# Mutating an antibody Fv against a DUF2188 domain-containing protein

Target, a DUF2188 domain-containing protein from Candidatus Peregrinibacteria: MWFKCTPQRFVSHRKHDDKWIVKLAGAQRAAAVTEKKVDAVDIGRDIARRNKEELVIKDMKGRIQQKDSYGHDPRNISG

Starting Fv, with heavy and light chains each numbered sequentially: VH: EVQLVESGGGLIQPGGSLRLSCVVSGFTIDLIPMSWIRQAPGKGLEWVSVIFIDGDTDYADSVKGRFTISRDSSQNTLYLQMNSLRAEDTAVYYCARGLYSPSAWGQGTLVTVSS VL: DIQMTQSPSPLSASVGDRVTITCQASQDIRNYLNWYQQKPGKAPKLLIHDTNTLQAGVPSRFSGSGSGTDFTFTISSLQPEDIATYYCQQYEDLPHTFGGGTKVEIK

Predicted structure:
Amino acid sequence: MWFKCTPQRFVSHRKHDDKWIVKLAGAQRAAAVTEKKVDAVDIGRDIARRNKEELVIKDMKGRIQQKDSYGHDPRNISG
Amino acid sequence: EVQLVESGGGLIQPGGSLRLSCVVSGFTIDLIPMSWIRQAPGKGLEWVSVIFIDGDTDYADSVKGRFTISRDSSQNTLYLQMNSLRAEDTAVYYCARGLYSPSAWGQGTLVTVSS
Amino acid sequence: DIQMTQSPSPLSASVGDRVTITCQASQDIRNYLNWYQQKPGKAPKLLIHDTNTLQAGVPSRFSGSGSGTDFTFTISSLQPEDIATYYCQQYEDLPHTFGGGTKVEIK
Repeated sequence: MWFKCTPQRFVSHRKHDDKWIVKLAGAQRAAAVTEKKVDAVDIGRDIARRNKEELVIKDMKGRIQQKDSYGHDPRNISG
Repeated sequence: EVQLVESGGGLIQPGGSLRLSCVVSGFTIDLIPMSWIRQAPGKGLEWVSVIFIDGDTDYADSVKGRFTISRDSSQNTLYLQMNSLRAEDTAVYYCARGLYSPSAWGQGTLVTVSS
Repeated sequence: DIQMTQSPSPLSASVGDRVTITCQASQDIRNYLNWYQQKPGKAPKLLIHDTNTLQAGVPSRFSGSGSGTDFTFTISSLQPEDIATYYCQQYEDLPHTFGGGTKVEIK
């Protein structure tokens, strides 16, 4: 069993104010809060590519729609 | 409401320089990647440049070494410095919020490079 | 660079028709594909991101599907206001590239 996992960055909907948040799993604070999902995904993807994380995108009901891994991929987009 | 307003386009001779500006409102410019994308008259869309959240930059090969993207967070403004302009740089230049899925675009500013 | 080949171009259809536009990537781009609508004299408008996720406010008659190298954009029932040029765009690798566009006209 591997003890090291690729860190997960979540894009999720926050119900009480109808906003989208970008947050590293286990972090206390969101890295970003946006009005529209697409912007949270764009921000989350930029951070996840730079930090070599897994981006986990959830829908309005909290279901996982998509996972994008940027960890250990030699073809990561520079930048 | 998110708004992006480009300016600084115009008619310039080959070899000349222009600086484009994009004033944004409704969001803070350094919290999301920002892009320049251009469209030659009657043609398709071409990505030109990005400034990432951390301030790193990248460029299309056709403009590398001639164009410089930058931002000023205090003015909430994105810039594109265009040097050594060529006829093939003639296009409408859009600033866009985002890199991977640019979600909000300005109306564009026309740059015409002609002798 | 990843080449994006879009077809048909142009396309004529009647109001109410199902319209299908395809986009083919020169290499695997997973689901990293967006669709834009551009009306004359206007900036492109993002309709669909990540292959099949509709932007808020975009009518449900628009949809996207596909993965890997082959992608499809569909208008289930063409409306007069859908006259525009449509572009796909990949974001798997820089430079992010667009298809050549499909101009949709009402006949």

All structures and outcomes described here are computed predictions, not laboratory measurements.

## Design 1: heavy Ile53Asn

Following heavy Ile53Asn, the target is predicted to be bound far more weakly than by the starting design. Heavy Ile53, in CDR-H2, rests against Ile43 and Asp46 on a target helix. With asparagine, the complex cannot be modelled reliably. A polar amide is probably a poor partner for the target's hydrophobic Ile43, and the isoleucine stays.

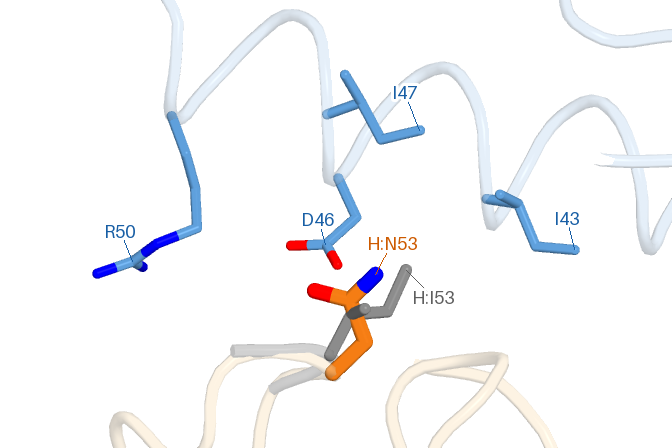
Heavy Ile53Asn, with the old side chain in gray, the new one in orange, and target Ile43, Asp46, Ile47 and Arg50 in blue. In every panel, a dashed line is a polar contact in that particular model; the text goes by what most predictions agree on, which may be fewer bonds.

## Design 2: heavy Gly98Asp/Ser101Thr

Variant heavy Gly98Asp/Ser101Thr behaves in the prediction as a severely compromised binder. Both positions are in CDR-H3, where Gly98 grazes the target's Asp42 and Ser101 hydrogen-bonds to it through the backbone. No dependable placement emerges for the variant. The added carboxylate may repel Asp42, or the branched threonine may crowd the loop. Their effects cannot be separated, and neither is kept.

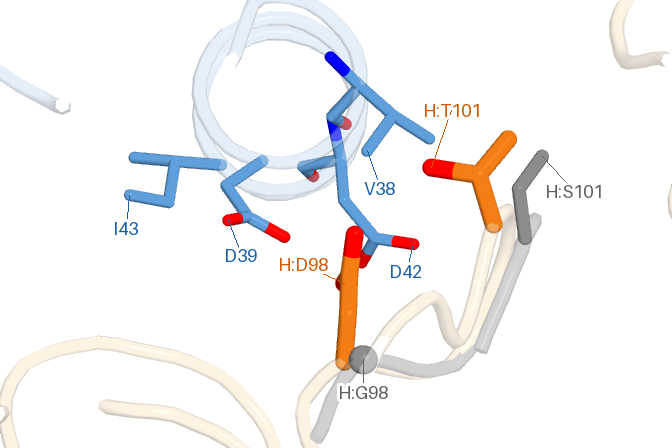
Heavy Gly98Asp/Ser101Thr laid onto the earlier design's pose, with target Val38, Asp39, Asp42 and Ile43.

## Design 3: heavy Ser103Arg

With heavy Ser103Arg, the binder is expected to hold the target much more loosely. This CDR-H3 serine touches the target's Val38 and hydrogen-bonds to its Asp39. Arginine could in principle pair with that aspartate, but the variant finds no convincing binding position. The likely obstacle is size, since complementary charge helps only if the side chain fits. Serine remains.

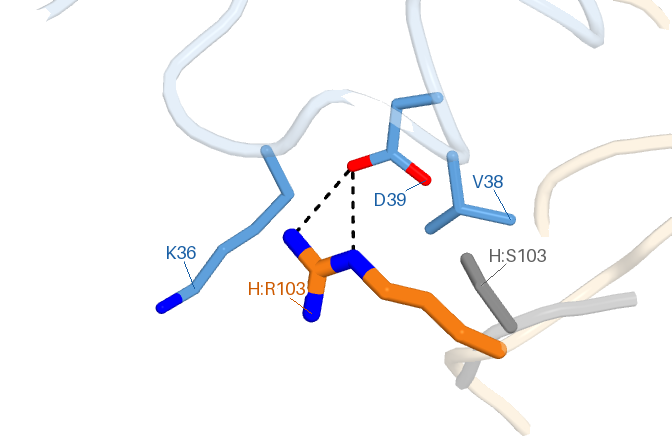
Heavy Ser103Arg with target Lys36, Val38 and Asp39.

## Design 4: heavy Phe52Tyr

Predicted binding to the target improves after heavy Phe52Tyr. In CDR-H2, the phenylalanine lies against the target's Asp46. Tyrosine preserves that contact and also reaches the target's Arg49, so a ring with a polar tip seems to suit this charged stretch of helix. The gain comes despite the loss of a salt bridge between light Asp50 and target Arg45. This becomes the best design so far.

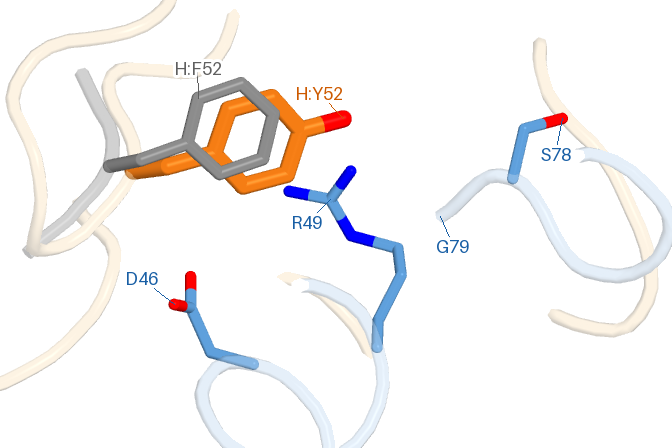
Heavy Phe52Tyr with target Asp46, Arg49, Ser78 and Gly79.

## Design 5: heavy Gly98Tyr

The binder bearing heavy Gly98Tyr is predicted to engage the target far less tightly than the best design so far. Glycine makes only glancing contact with the target's Asp42, yet replacing it leaves the model unable to place the binder with confidence. CDR-H3 may have no room for a side chain here, or may need a backbone shape that glycine adopts easily. Either would also fit design 2. Glycine is retained.

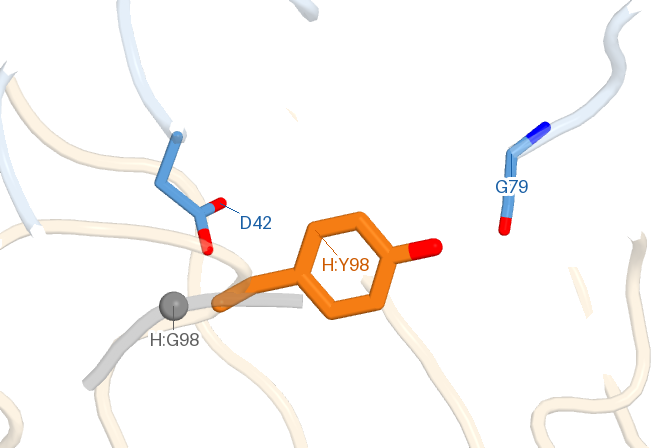
Heavy Gly98Tyr laid onto the earlier design's pose, with target Asp42 and Gly79.

## Design 6: heavy Ile32Val

Versus the best design so far, heavy Ile32Val is computed to bind worse. The CDR-H1 isoleucine spans the target's Asp39 and Ile43, whereas valine, one carbon shorter, reaches only Ile43. Heavy Pro33 picks up contact with target Ile43, but heavy Ser103 loses its contact with target Val38. Hydrophobic character alone appears insufficient without isoleucine's reach, and the mutation is dropped.

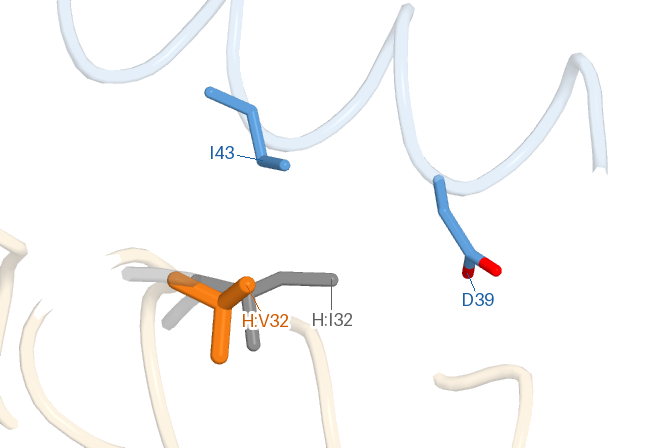
Heavy Ile32Val with target Asp39 and Ile43.

## Design 7: heavy Tyr52Trp

Following heavy Tyr52Trp, the target is expected to be bound worse than by the best design so far. Tryptophan still meets the target's Arg49 but gives up Asp46, which both phenylalanine and tyrosine touch. Heavy Ser103 also comes away from target Val38. The larger ring system probably sits less well against the helix, so tyrosine carries forward.

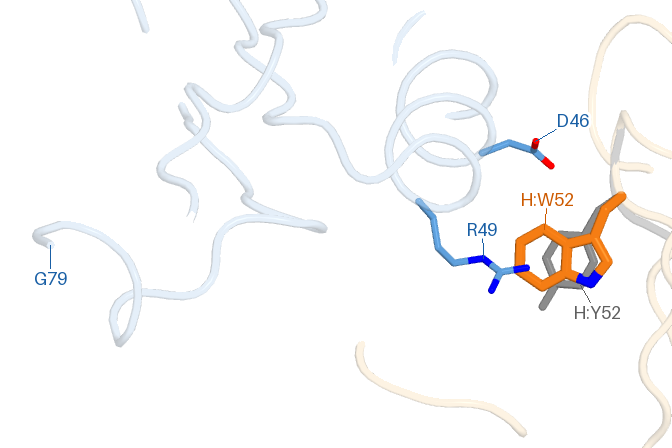
Heavy Tyr52Trp with target Asp46, Arg49 and Gly79.

## Design 8: heavy Tyr100Asn

Variant heavy Tyr100Asn is modelled as a greatly weakened binder. This CDR-H3 tyrosine hydrogen-bonds to the target's Asp42 through its backbone while lying across Asp42, Arg45 and Asp46. The asparagine variant yields no trustworthy complex. A short amide presumably cannot replace the broad surface that the ring presents to the helix, and it is discarded.

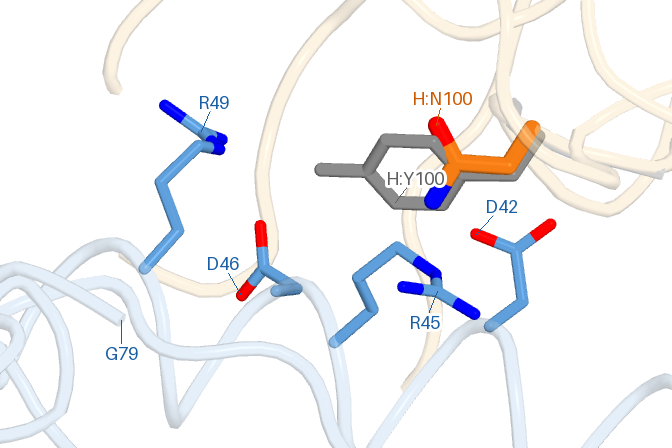
Heavy Tyr100Asn with target Asp42, Arg45, Asp46, Arg49 and Gly79.

## Design 9: heavy Tyr100Phe/Ser101Arg

With heavy Tyr100Phe/Ser101Arg, the prediction is for a much looser hold on the target. Both original residues make backbone hydrogen bonds to the target's Asp42, and the variant's placement is too uncertain to say what survives. Phenylalanine removes only a hydroxyl, while arginine adds considerable bulk and a charge. Because they arrive together, this design does not establish whether the hydroxyl matters. Both are set aside.

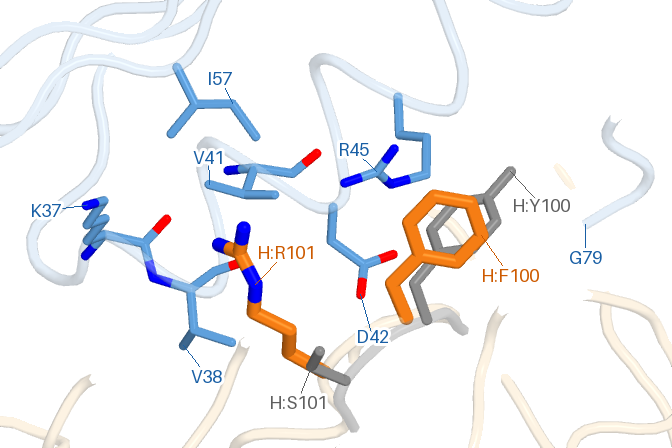
Heavy Tyr100Phe/Ser101Arg laid onto the earlier design's pose, with target Lys37, Val38, Val41, Asp42, Arg45, Ile57 and Gly79.

## Design 10: heavy Tyr100Thr

Computed binding to the target falls sharply after heavy Tyr100Thr. Threonine keeps the backbone bond to the target's Asp42, adds a side-chain hydrogen bond to it and still touches Arg45. However, it no longer lies against Asp42 or Asp46 as the ring does.

Light Tyr32 gains contact with target Gln66, but heavy Tyr52 leaves target Arg49, heavy Ser103 leaves target Val38, and light Tyr91 loses its hydrogen bond to target Arg45. The new polar bond seems poor compensation for the ring and the contacts around it. Tyrosine stays.

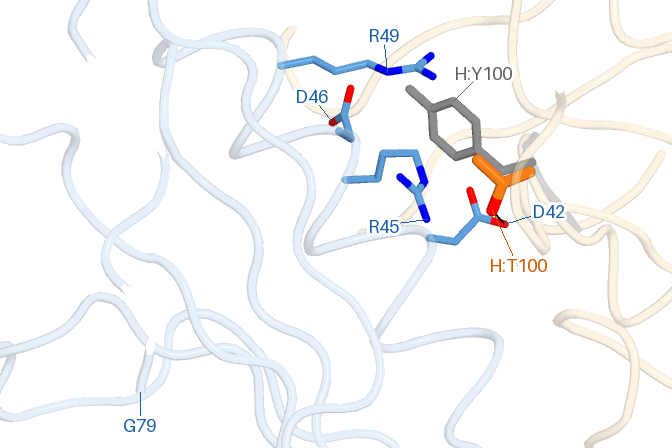
Heavy Tyr100Thr with target Asp42, Arg45, Asp46, Arg49 and Gly79.

## Design 11: heavy Leu99Pro

The binder bearing heavy Leu99Pro is expected to engage the target much less tightly than the best design so far. This CDR-H3 leucine touches the target's terminal Gly79 and hydrogen-bonds to its Asp42 through the backbone. Proline has no backbone NH to donate and restricts the loop's shape, either of which could explain why no credible complex is found. It is not kept.

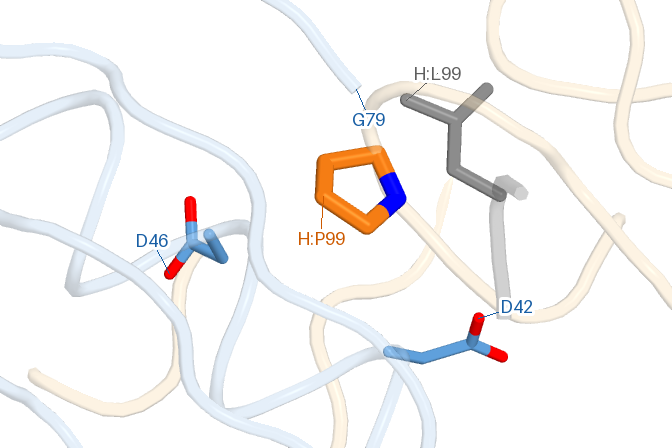
Heavy Leu99Pro with target Asp42, Asp46 and Gly79.

## Design 12: heavy Pro33Ala/light Thr53Asn

Versus the best design so far, heavy Pro33Ala/light Thr53Asn is predicted to bind better. In CDR-H1, proline leans on the target's Asp46, while alanine only brushes it. In CDR-L2, threonine scarcely reaches the target's Lys37, while asparagine hydrogen-bonds to both Lys37 and the target's strand residue Gln65. An amide can both donate and accept hydrogen bonds, which suits these partners.

Elsewhere, heavy Tyr100 takes up the contact with target Arg49 that heavy Tyr52 loses. Light Tyr32 now rests against and hydrogen-bonds to target Arg45, while heavy Ser103 slips off target Val38. The asparagine's bonds are a plausible source of the gain, but neither mutation is tested alone. Both enter the best design so far.

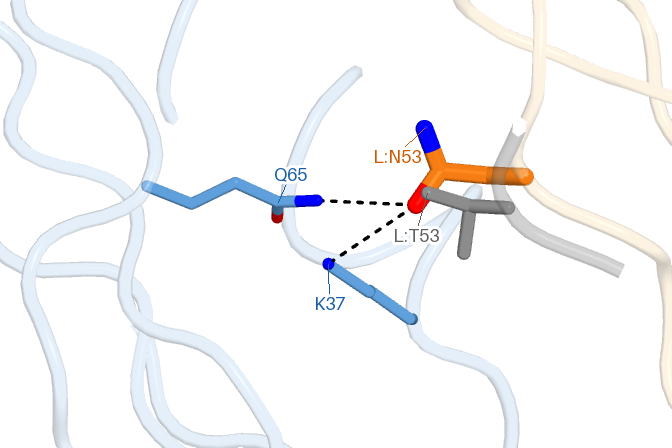
Light Thr53Asn with target Lys37 and Gln65.

## Design 13: heavy Tyr100Glu/Ser101Thr

Following heavy Tyr100Glu/Ser101Thr, the target is predicted to be bound far worse than by the best design so far. Heavy Tyr100 now covers the target's Asp42, Arg45, Asp46 and Arg49, and heavy Ser101 still bonds to Asp42 through its backbone. The variant has no reliable binding position. Glutamate removes the ring and puts negative charge near the target's aspartates, though threonine may also contribute. Neither is carried forward.

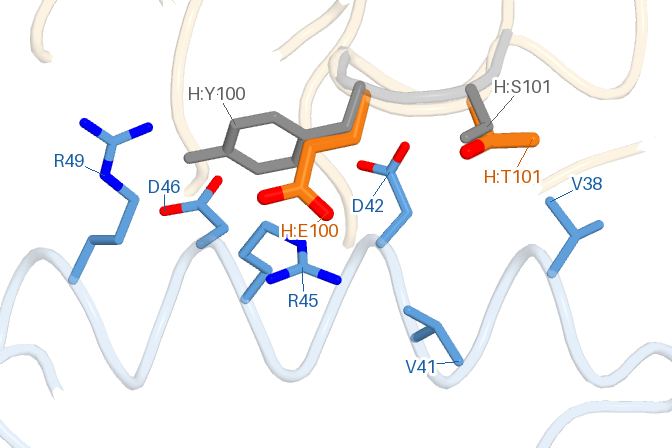
Heavy Tyr100Glu/Ser101Thr laid onto the earlier design's pose, with target Val38, Val41, Asp42, Arg45, Asp46 and Arg49.

## Design 14: heavy Ile53Asn

Variant heavy Ile53Asn, made this time on the best design so far, behaves in the model as a compromised binder. Here the new contacts can be read. Asparagine hydrogen-bonds to the target's Arg50, but gives up isoleucine's contacts with Ile43 and Asp46, including a backbone hydrogen bond to Asp46. Together with design 1, this suggests that a nonpolar fit against the helix is worth more than the new polar bond. Isoleucine remains.

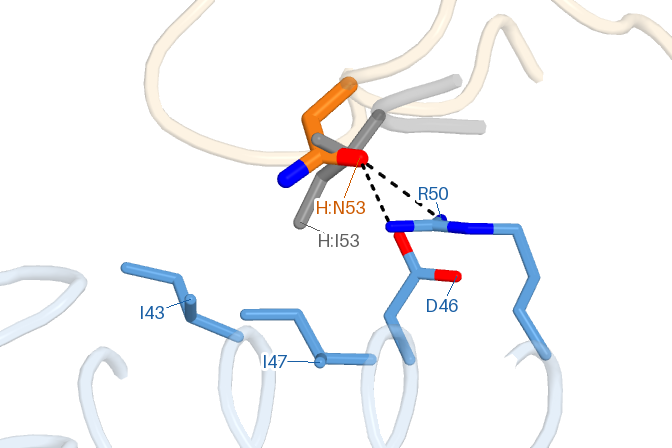
Heavy Ile53Asn with target Ile43, Asp46, Ile47 and Arg50.

## Design 15: heavy Tyr100Arg/light Asn31Ser

With heavy Tyr100Arg/light Asn31Ser, the binder is computed to hold the target far more loosely. Arginine keeps the backbone bond to the target's Asp42 and still lies along Asp42, Arg45 and Asp46. It even adds a salt bridge to Asp42 and a hydrogen bond to the target's Gly79 backbone, but brings its positive charge close to the target's Arg49.

In CDR-L1, the shorter serine loses asparagine's hydrogen bond to target Gln66. Also gone are the salt bridge from heavy Asp56 to target Arg50 and the hydrogen bonds from light Tyr32 to target Arg45 and Tyr70. Repulsion and lost bonds may both matter, and the pair is dropped without either mutation being singled out.

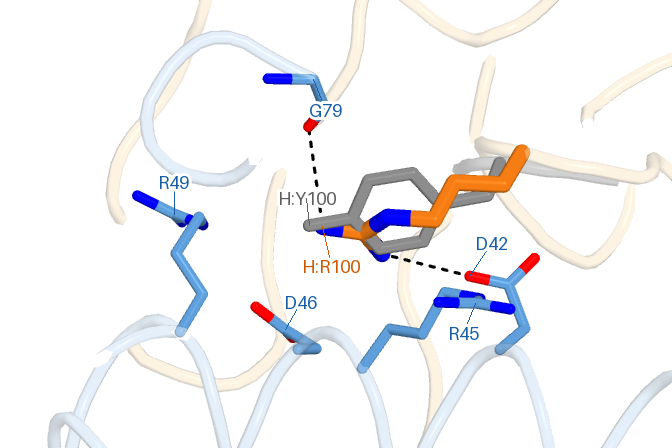
Heavy Tyr100Arg with target Asp42, Arg45, Asp46, Arg49 and Gly79.

## Design 16: light Tyr32Gln

Predicted binding to the target is essentially unchanged after light Tyr32Gln. The CDR-L1 tyrosine hydrogen-bonds to the target's Arg45, Asp68 and Tyr70, and rests against Arg45 and Asp68. Glutamine merely skims Arg45, Gln66 and Asp68, and heavy Tyr100 loses contact with target Arg49. The contacts do not explain why this costs so little. With no gain on offer, tyrosine is retained.

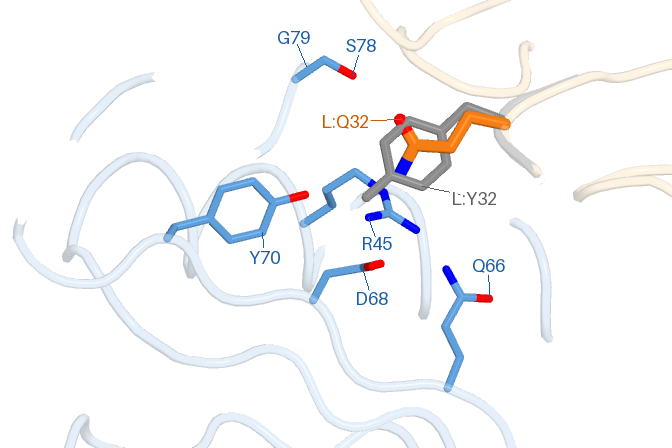
Light Tyr32Gln with target Arg45, Gln66, Asp68, Tyr70, Ser78 and Gly79.

## Design 17: heavy Tyr100Ser

The binder bearing heavy Tyr100Ser is modelled to engage the target far less tightly than the best design so far. Serine keeps the backbone bond to the target's Asp42 and hydrogen-bonds to its Arg45, but the ring's broad contact disappears. The binder shifts on the target, and light Tyr32 loses its hold on target Arg45 and Tyr70. As with asparagine and threonine, a small polar residue seems unable to seat the binder as tyrosine does, so it is discarded.

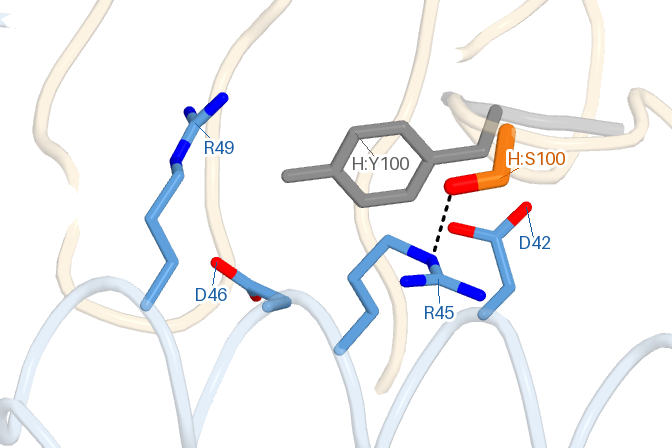
Heavy Tyr100Ser with target Asp42, Arg45, Asp46 and Arg49.

## Design 18: heavy Leu99His

Versus the best design so far, heavy Leu99His is expected to bind better. Histidine retains leucine's backbone hydrogen bond to the target's Asp42, using the NH that proline lacks, and heavy Ser103 regains contact with target Val38. The histidine side chain makes no new contact with the target, so the gain is not directly explained, though it may help CDR-H3 settle. The mutation is kept.

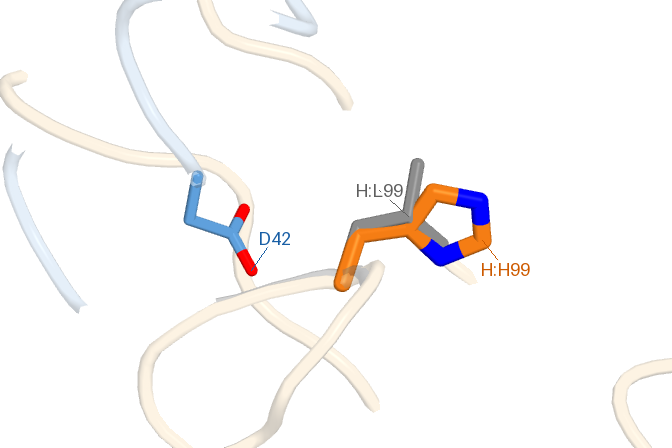
Heavy Leu99His with target Asp42.

## The final design and what the target wants

Design 18 is the best overall, carrying heavy Pro33Ala/Phe52Tyr/Leu99His and light Thr53Asn. It has a confidently modelled interface and is predicted to bind far better than the starting design.

Final sequence: VH: EVQLVESGGGLIQPGGSLRLSCVVSGFTIDLIAMSWIRQAPGKGLEWVSVIYIDGDTDYADSVKGRFTISRDSSQNTLYLQMNSLRAEDTAVYYCARGHYSPSAWGQGTLVTVSS VL: DIQMTQSPSPLSASVGDRVTITCQASQDIRNYLNWYQQKPGKAPKLLIHDTNNLQAGVPSRFSGSGSGTDFTFTISSLQPEDIATYYCQQYEDLPHTFGGGTKVEIK

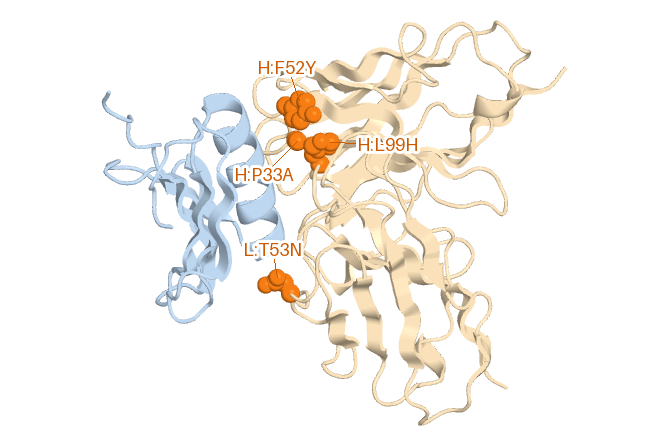
The whole final complex, with the target in pale blue, the binder in pale orange, and side chains that differ from the start as orange spheres.

The predictions favor a binder that fits closely along the target's helix from Lys37 to Arg50. At the center, the backbones of heavy residues 99 to 101 hydrogen-bond to target Asp42, supported by glycine at heavy 98 and with histidine preferred at heavy 99. Heavy 100 favors tyrosine, whose uncharged ring spans the target's alternating aspartates and arginines. Heavy Arg97 forms a salt bridge with target Asp39, and a small serine at heavy 103 serves both Asp39 and Val38.

Around target Ile43 and Asp46, the predictions favor isoleucine at heavy 32 and 53, and tyrosine over phenylalanine or tryptophan at heavy 52. The light chain contributes polar contacts, with Tyr91 bonding to target Arg45, Asn31 to target Gln66, and Asn53, gained together with heavy Ala33, to target Lys37 and Gln65. Light 32 accepts glutamine about as well as tyrosine.

The predictions weigh against adding a side chain at heavy 98, proline at heavy 99, a small polar residue at heavy 100, or arginine at heavy 103. They also disfavor shortening heavy Ile32 or making heavy Ile53 polar. Although this helix is highly charged, trading a close-fitting side chain for an extra hydrogen bond repeatedly lowers predicted binding.